The target, a DUF4279 domain-containing protein from Listeria: MSKTTVKAEFVAEGDYLEPEIISGLMQINPDEAWRKGEQIANKQKNRRTGSWSIGTNFEESFDVNEQLSKITIMLESKKDALQSMRETYNLEYAFIITIKIENNSKPAIHFNSDLIRFADLIKAEIGVDLYIYS

The starting binder, a nanobody (VHH): EVQLVESGGGLVKPGGSLRLSCAASGFTIDDYLSAWFRQAPGKEREFVSAILDGDKTYYADSVKGRFTISRDNAKNSLYLQMNSLRAEDTAVYYCAATPLVDGSPFSTYWGQGTLVTVSS

This is the structural model for those sequences.
């Protein structure tokens, strides 16, 4: 029987985002990154904007803060770079929580004060994607 | 037209020093992110150093304490002072810059590269 899982991601987006420079400034290899205009593999579509992201795997979870804290721990020492890159590249930041709910087993969905403070510091949005399976 | 031209590469013995220059034309370097990257034969291009708005500097762990990035706005140039050079620093060094146009970033430009060889 499938179990409810949670994934957390940090995403930086912008038309002028240069993935190699972002990765270098952050000293973090992204899980995914592309420039605006890159062709999506084997499709007639190009990326509408640049993107750079890190995330957890989908993990069995009862509290989304477990996944979020894994991301913020990686970013906590990078706040000066994040602030400077946002202004230099006109980037938008977001934390994205994806929840796959199985068998009505809902995790706690709340955002602790450490996350809220960090997100405000770097002007990041917080988004939640819910997928509910019967 | 925007152009970045690197110079100052060459052959140097281990423990030596070298200063790379990157001359910018077609834009003013002082309002931009400027960075050095390097690529060793058979390896992927890797970050070396960057200088951002407000003169904040960043370094790859492998070069911290040995390399110093700086810029000279009067000469519209970016520099990389490389001290205590090691064989593993052998690479083609590239500069990159992301200029601002009316306060908005523009496309990142890359130079053609300058070769640094550290060998006994």
């Amino acid at each position: 029987m499938s179990k409810t899982t949670v994934k957390a991601e940090f995403v930086a987006e912008g038309d002028y985002l240069e993935p190699e420079i972002i990765s270098g400034l952050m000293q973090i290899n992204p899980d995914e990154a592309w420039r605006k205009g890159e062709q999506i593999a084997n499709k007639q579509k190009n990326r509408r904007t640049g993107s750079w992201s890190i995330g957890t795997n989908f993990e069995e979870s009862f509290d989304v803060n477990e996944q979020l804290s894994k991301i913020t721990i990686m970013l906590e020492s990078k706040k000066d770079a994040l602030q400077s890159m946002r202004e230099t590249y006109n980037l938008e930041y977001a934390f994205i929580i994806t929840i796959k709910i199985e068998n009505n087993s809902k995790p706690a969905i709340h955002f602790n004060s450490d996350l809220i403070r960090f997100a405000d510091l770097i002007k990041a949005e917080i988004g939640v994607d819910l997928y509910i399976y019967s | 037209e925007v152009q970045l031209v690197e110079s100052g590469g060459g052959l140097v013995k281990p423990g030596g020093s070298l200063r790379l220059s990157c001359a910018a034309s077609g834009f003013t370097i002082d309002d931009y992110l400027s960075a050095w990257f390097r690529q060793a034969p058979g390896k992927e291009r890797e970050f070396v150093s960057a200088i951002l708005d407000g003169d904040k500097t960043y370094y790859a762990d492998s070069v911290k304490g040995r390399f110093t990035i700086s810029r000279d706005n009067a000469k519209n140039s970016l520099y990389l002072q490389m001290n205590s050079l090691r064989a593993e620093d052998t690479a083609v060094y590239y500069c990159a810059a992301t200029p601002l146009v009316d306060g908005s970033p523009f496309s990142t430009y890359w130079g053609q590269g300058t070769l640094v060889t550290v060998s006994s």

Residues are numbered sequentially along each chain, not by an antibody scheme. All structures and binding outcomes were predictions drawn from modelled interfaces, and none was measured.

The site was largely helical, with target I21, L25 and Y89 offering nonpolar surface among acidic and polar neighbours. In the starting binder, framework F37 lay against target E20 and I21, F47 covered target G24 and L25, and R45 formed a salt bridge with target E20. CDR1 residue L33 met target I21, T88 and Y89, while CDR2 residues L52 and Y58 shared target L25. CDR3 reached target Y16, E18, Y89 and N90. Each design was compared with its parent, the best binder up to that point.

Design 1 carried G103F and T108Y in CDR3 and was predicted to bind far less readily than the parent. Binder G103 had grazed target N90, and T108 had rested against target E18. The variant could not be placed reliably on the target. Both swaps added aromatic bulk that the loop may not have accommodated.

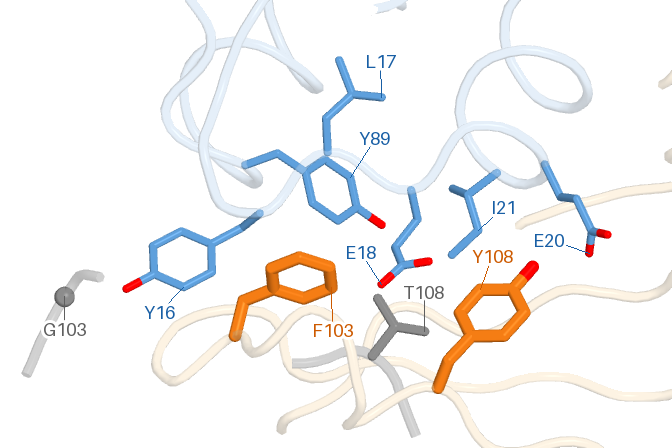
T108Y and G103F near target Y16, E18, E20 and Y89, with old side chains gray, new ones orange and target residues blue. Throughout, dashed lines are the polar contacts of just the one model drawn; only those that persist from model to model count as bonds in the text.

Design 2, with A50D, L52I, T98Y and F106Y, was classed as strongly lowering predicted affinity. In the parent, A50 skimmed target L25, L52 contacted target L25 and S84, T98 hydrogen-bonded to target Y89, and F106 brushed target Y16. No dependable complex emerged. A carboxylate beside leucine could have been costly, although no swap was isolated.

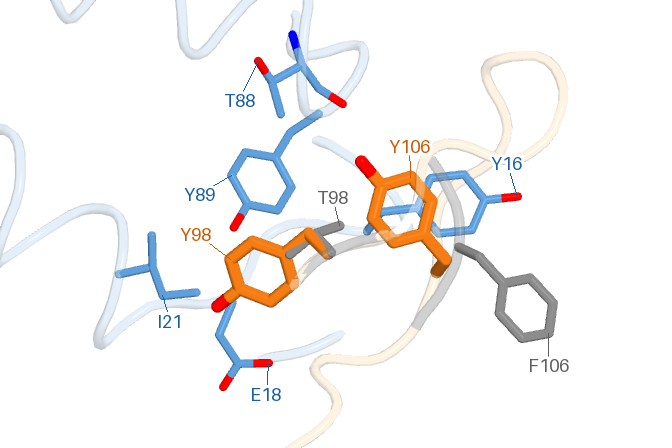
T98Y and F106Y overlaid on the parent's pose, with target Y16, E18, I21 and Y89.

Design 3 combined L33D, L52I, Y58V and F106V and was computed to underperform the parent by a wide margin. Its binding mode was unresolved. Aspartate put a charge where binder L33 had met target I21, T88 and Y89, and valine removed the Y58 ring from target L25 and A81. Either could have spoiled nonpolar packing, though the other swaps may have contributed.

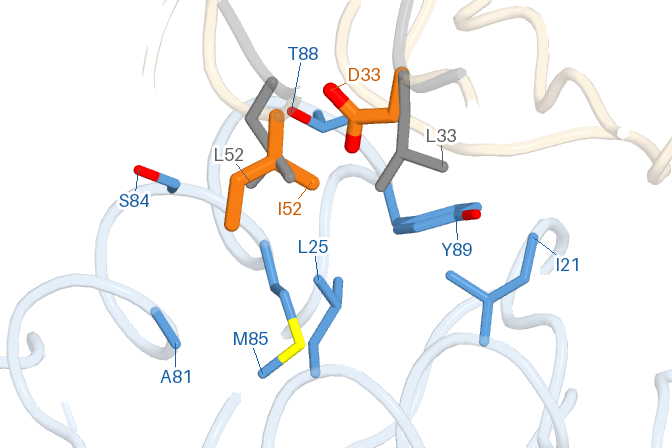
L33D and L52I overlaid on the parent's pose, with target I21, L25, S84, T88 and Y89.

In design 4, Y58W, S104N, F106N and S107M were together very unfavorable for predicted binding, and the model settled on no clear arrangement. The three CDR3 residues had made only glancing contact with target N90 or Y16. Tryptophan may have fitted poorly where binder Y58 had lain against target L25 and A81.

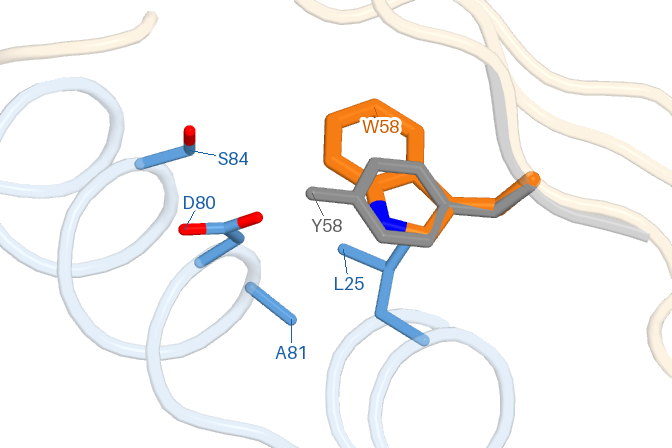
Y58W overlaid on the parent's pose, with target L25, D80, A81 and S84.

With Y58L, Y59V, P105T and T108V, design 5 was expected to bind much less readily. Binder Y59 had only skirted target Q27, but P105 had nestled against target Y16, Y89 and N90, and T108 against target E18. New contacts could not be assigned. Losing the ring at 58 and the loop-stiffening proline were both plausible causes.

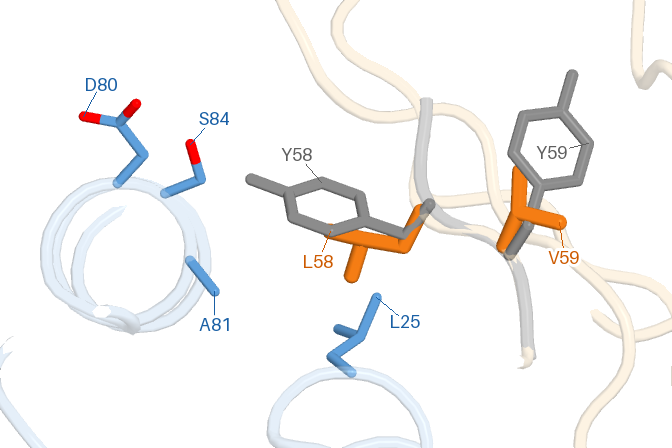
Y58L and Y59V overlaid on the parent's pose, with target L25, D80, A81 and S84.

Design 6, with K56H and P105S, was classed as roughly preserving predicted affinity, and the parent was kept. Binder position 56 lost its faint contact with target D80 and S84. S105 only brushed target Y16, while binder F106 settled against that ring, perhaps in compensation. The proline's contacts therefore appeared dispensable.

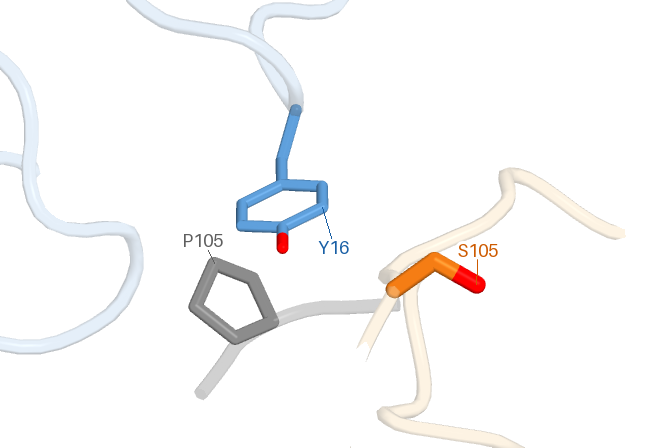
P105S beside target Y16, with the parent overlaid on the new pose.

Design 7, carrying Y58H and F106W, fell far short of the parent in predicted binding and had no trustworthy placement. Histidine offered a smaller, more polar ring to target L25 and A81, and tryptophan added bulk near target Y16. Either could have been responsible.

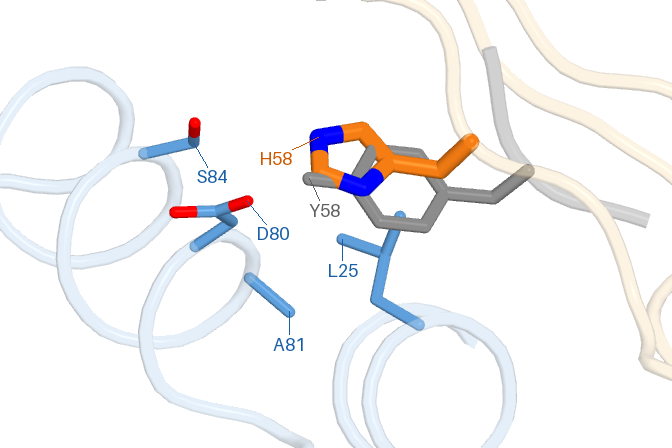
Y58H with target L25, D80, A81 and S84.

In design 8, Y58D and P105L were highly unfavorable for modelled binding, leaving the geometry of the complex uncertain. Since binder position 105 had tolerated serine, a charge facing target L25 and A81 seemed the likelier cause, although leucine might also have crowded target Y16 and Y89.

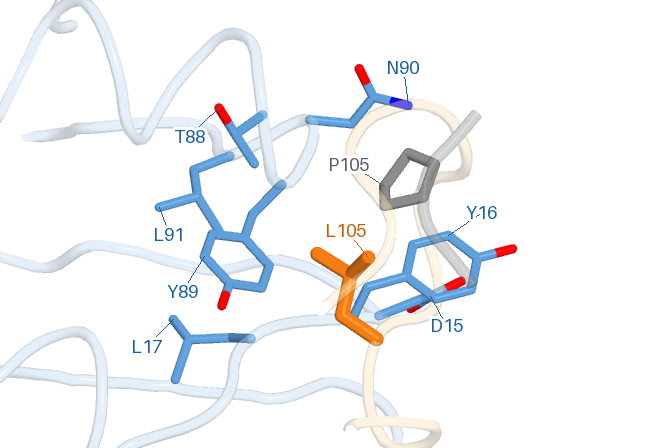
P105L overlaid on the parent's pose, with target Y16, T88, Y89 and N90.

Design 9 carried Y58F, T98A, V101Y and F106V and was predicted to bind more readily, so it became the parent. Binder F58 kept target L25 and A81 and added D80 and S84. A98 still touched target Y89 but lost the hydrogen bond. Whereas V101 had made no lasting contact, Y101 lay against target Y16 and N90, and its backbone hydrogen-bonded to that of target T88. V106 sat more firmly on target Y16 than F106 had.

Elsewhere, binder L100 reached target T88 and the G103 and S104 backbones hydrogen-bonded to target Y16, while P105 left target Y89 and N90. A resettled CDR3 and a nonpolar ring at 58 may both have helped, but their effects were not separated.

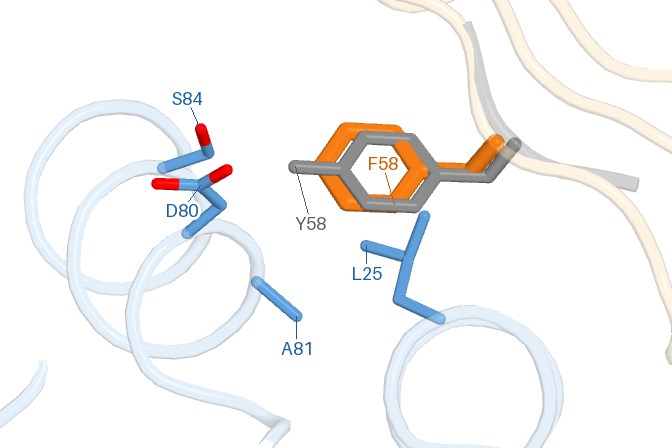
Y58F with target L25, D80, A81 and S84.

Design 10, with D53L and A98H, was classed as enhancing predicted affinity, and both swaps were carried forward. Binder D53, near the like-charged target E87 at the start, had no stable partner in the parent, whereas leucine rested on target T88. H98 retained target Y89, reached E18 and hydrogen-bonded to the target Y16 backbone. Binder L52 also regained target L25. Removing an acid and supplying a longer, polar side chain at 98 plausibly both suited this surface.

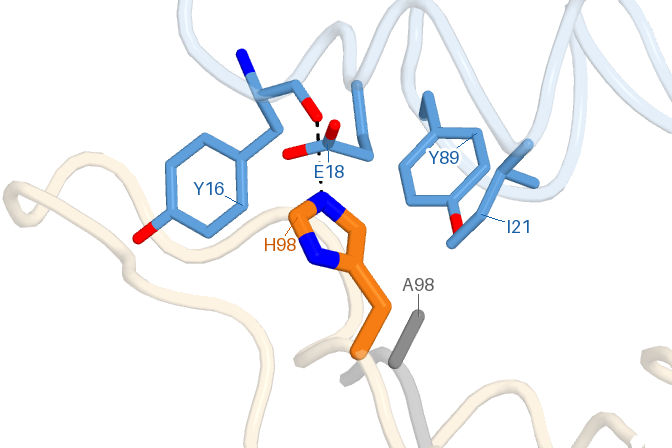
A98H with target Y16, E18, I21 and Y89.

Design 11 combined H98A, S104G and S107T and was computed to underperform the parent. Binder A98 lost the bond to target Y16 and the contact with E18, and scarcely reached Y89. G104 lacked the serine's backbone bond to target Y16, and T107 gained only a light touch on target E18. This was consistent with a useful role for histidine, without isolating it.

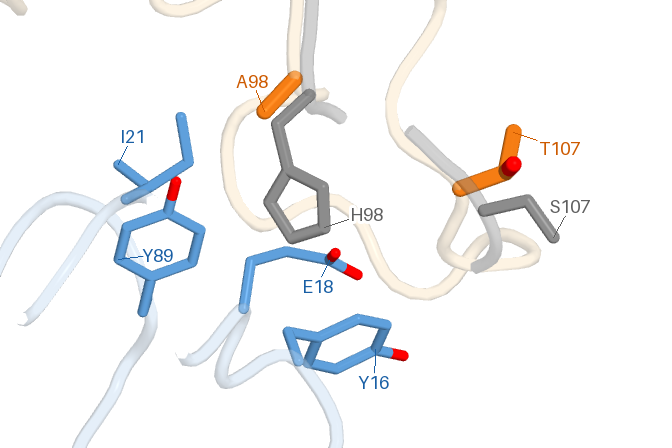
H98A and S107T with target Y16, E18, I21 and Y89.

In design 12, L53Y and G103D were unfavorable for predicted binding. Binder Y53 merely grazed target T88, where leucine had fitted closely, and D103 lost the glycine's backbone hydrogen bond to target Y16. The ring may have been too large, or the loop may have needed glycine's flexibility.

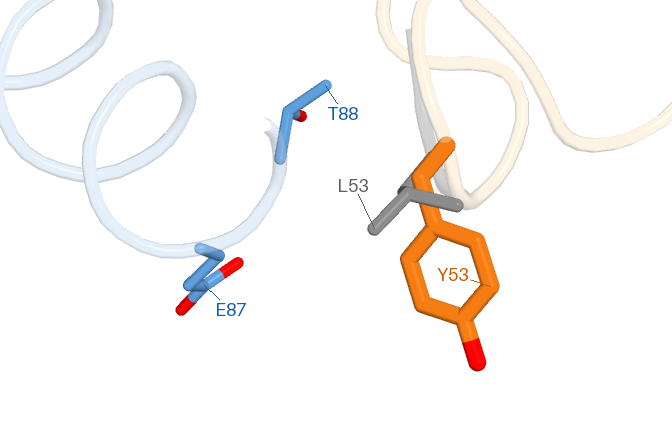
L53Y with target E87 and T88.

With L52Y, H98F, S104F and P105T, design 13 was expected to bind far less readily. Binder Y52 met target T88 instead of L25 and S84. F98 contacted target E18 and I21 but gave up Y89 and the bond to Y16. F104 also let go of target Y16, which T105, like the proline, only skimmed. Binder K56 gained a hydrogen bond to target S84, while F58 lost target D80. The penalty probably reflected disruption in both loops.

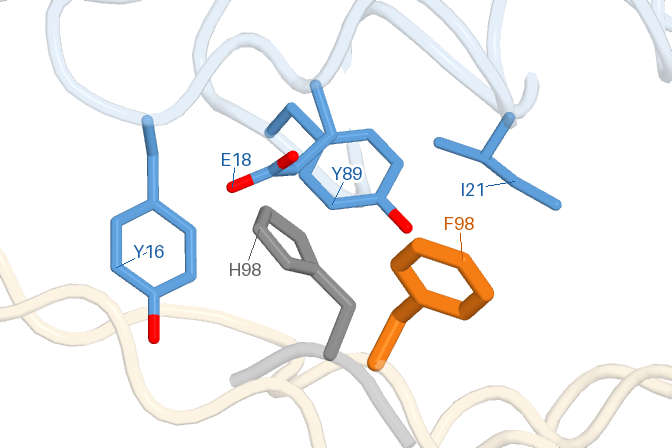
H98F with target Y16, E18, I21 and Y89.

Design 14, with L53W, L100T and D102E, was classed as sharply lowering predicted affinity. Binder W53 lost contact with target T88, whereas T100 maintained it. D102 had hydrogen-bonded to target Y16, and E102 did so through its backbone. As in design 12, a large ring seemed ill suited to position 53, although these modest contact changes did not fully explain so large a drop.

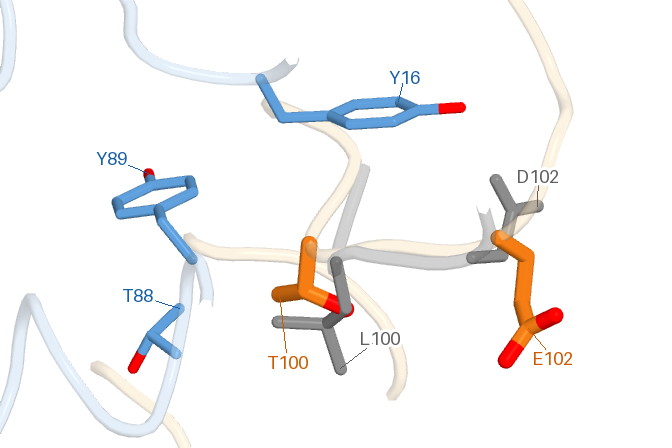
L100T and D102E with target Y16, T88 and Y89.

Design 15, carrying P105N, V106I and T108D, trailed the parent in modelled binding. Binder positions 105 and 106 both lost target Y16, which proline had touched lightly and valine more fully. T108 had hydrogen-bonded to target E18, whereas D108 only brushed target R35. Repulsion between the new aspartate and target E18 was a reasonable inference.

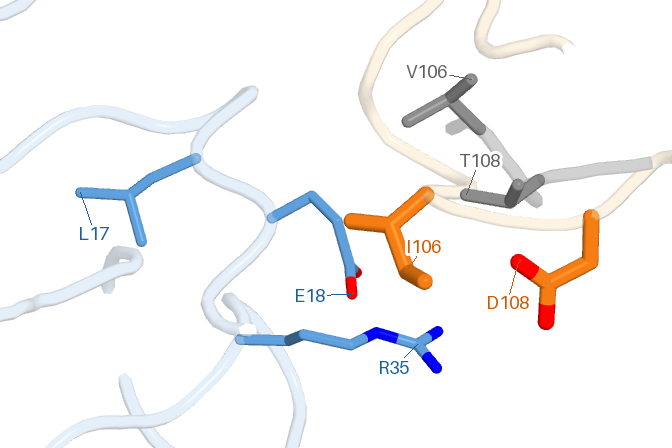
V106I and T108D with target L17, E18 and R35, the parent overlaid on the new pose.

In design 16, H98Y and L100R were about neutral for predicted binding and were not retained. Binder Y98 lay against target E18 and I21, without the Y89 contact or the bond to Y16, and R100 held target T88 more loosely than leucine had. Binder F47 gained target I21 and D61 gained target Q27, while L52 lost target S84. Gains may have balanced losses, and a six-membered ring at 98 evidently could be tolerated.

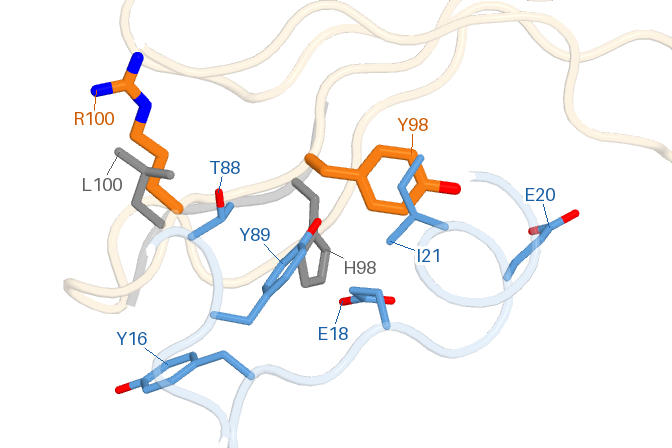
H98Y and L100R with target Y16, E18, I21, T88 and Y89.

Design 17 carried L33A, L100T and V106P and was predicted to bind more readily, replacing the parent. Binder A33 kept only target Y89, T100 lightly touched target Y16 and T88, and P106 left target Y16. H98 also lost its bond to the target Y16 backbone. However, binder L52 gained target T88 and Y89, and the L53 backbone hydrogen-bonded to target T88. A smaller residue at 33 may have let CDR2 approach the helix, though that swap was never tested alone.

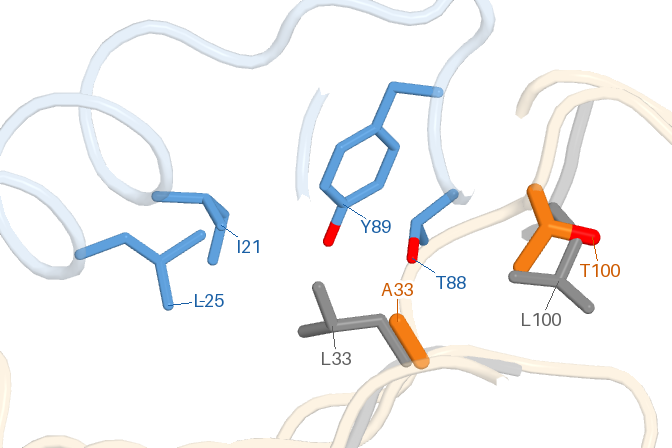
L33A and L100T with target I21, L25, T88 and Y89.

Design 17 was the best overall, with far better predicted binding than the start, from which it differed by L33A, D53L, Y58F, T98H, L100T, V101Y and F106P.

Its sequence was: EVQLVESGGGLVKPGGSLRLSCAASGFTIDDYASAWFRQAPGKEREFVSAILLGDKTFYADSVKGRFTISRDNAKNSLYLQMNSLRAEDTAVYYCAAHPTYDGSPPSTYWGQGTLVTVSS

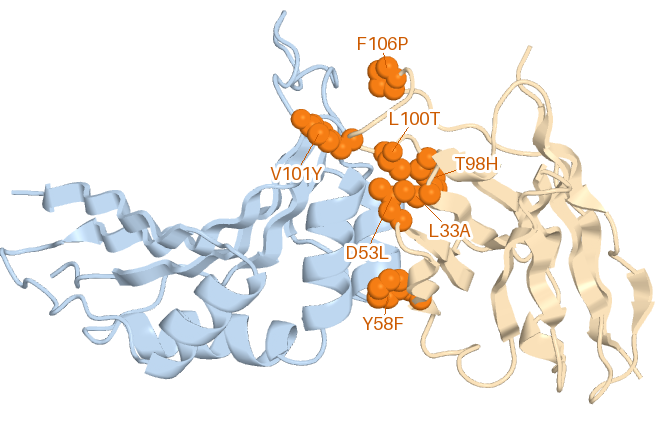
The whole final complex, with the target pale blue, the binder pale orange and side chains that differ from the start as orange spheres.

In this confidently modelled interface, the predictions favored nonpolar coverage of target I21, L25, T88 and Y89, supported by polar contacts. Framework F37 and F47 supplied aromatic surface, R45 paired with target E20, and the D61 backbone bonded to target Q27, although none of these was varied. In CDR2, they favored phenylalanine at 58 against target L25, D80, A81 and S84, and leucines at 52 and 53 around target T88, accompanied by a small residue at CDR1 position 33. In CDR3, they favored histidine at 98 against target I21 and Y89, P99 against target Y16, and tyrosine at 101 against target Y89 and N90, with its backbone bonded to target T88.

The predictions disfavored designs that introduced aspartate at binder positions 33, 50, 58, 103 or 108, placed large aromatics at 52 or 53, or departed from phenylalanine or tyrosine at 58. Because swaps always came in groups, these preferences were better supported as combinations than as rules for single residues.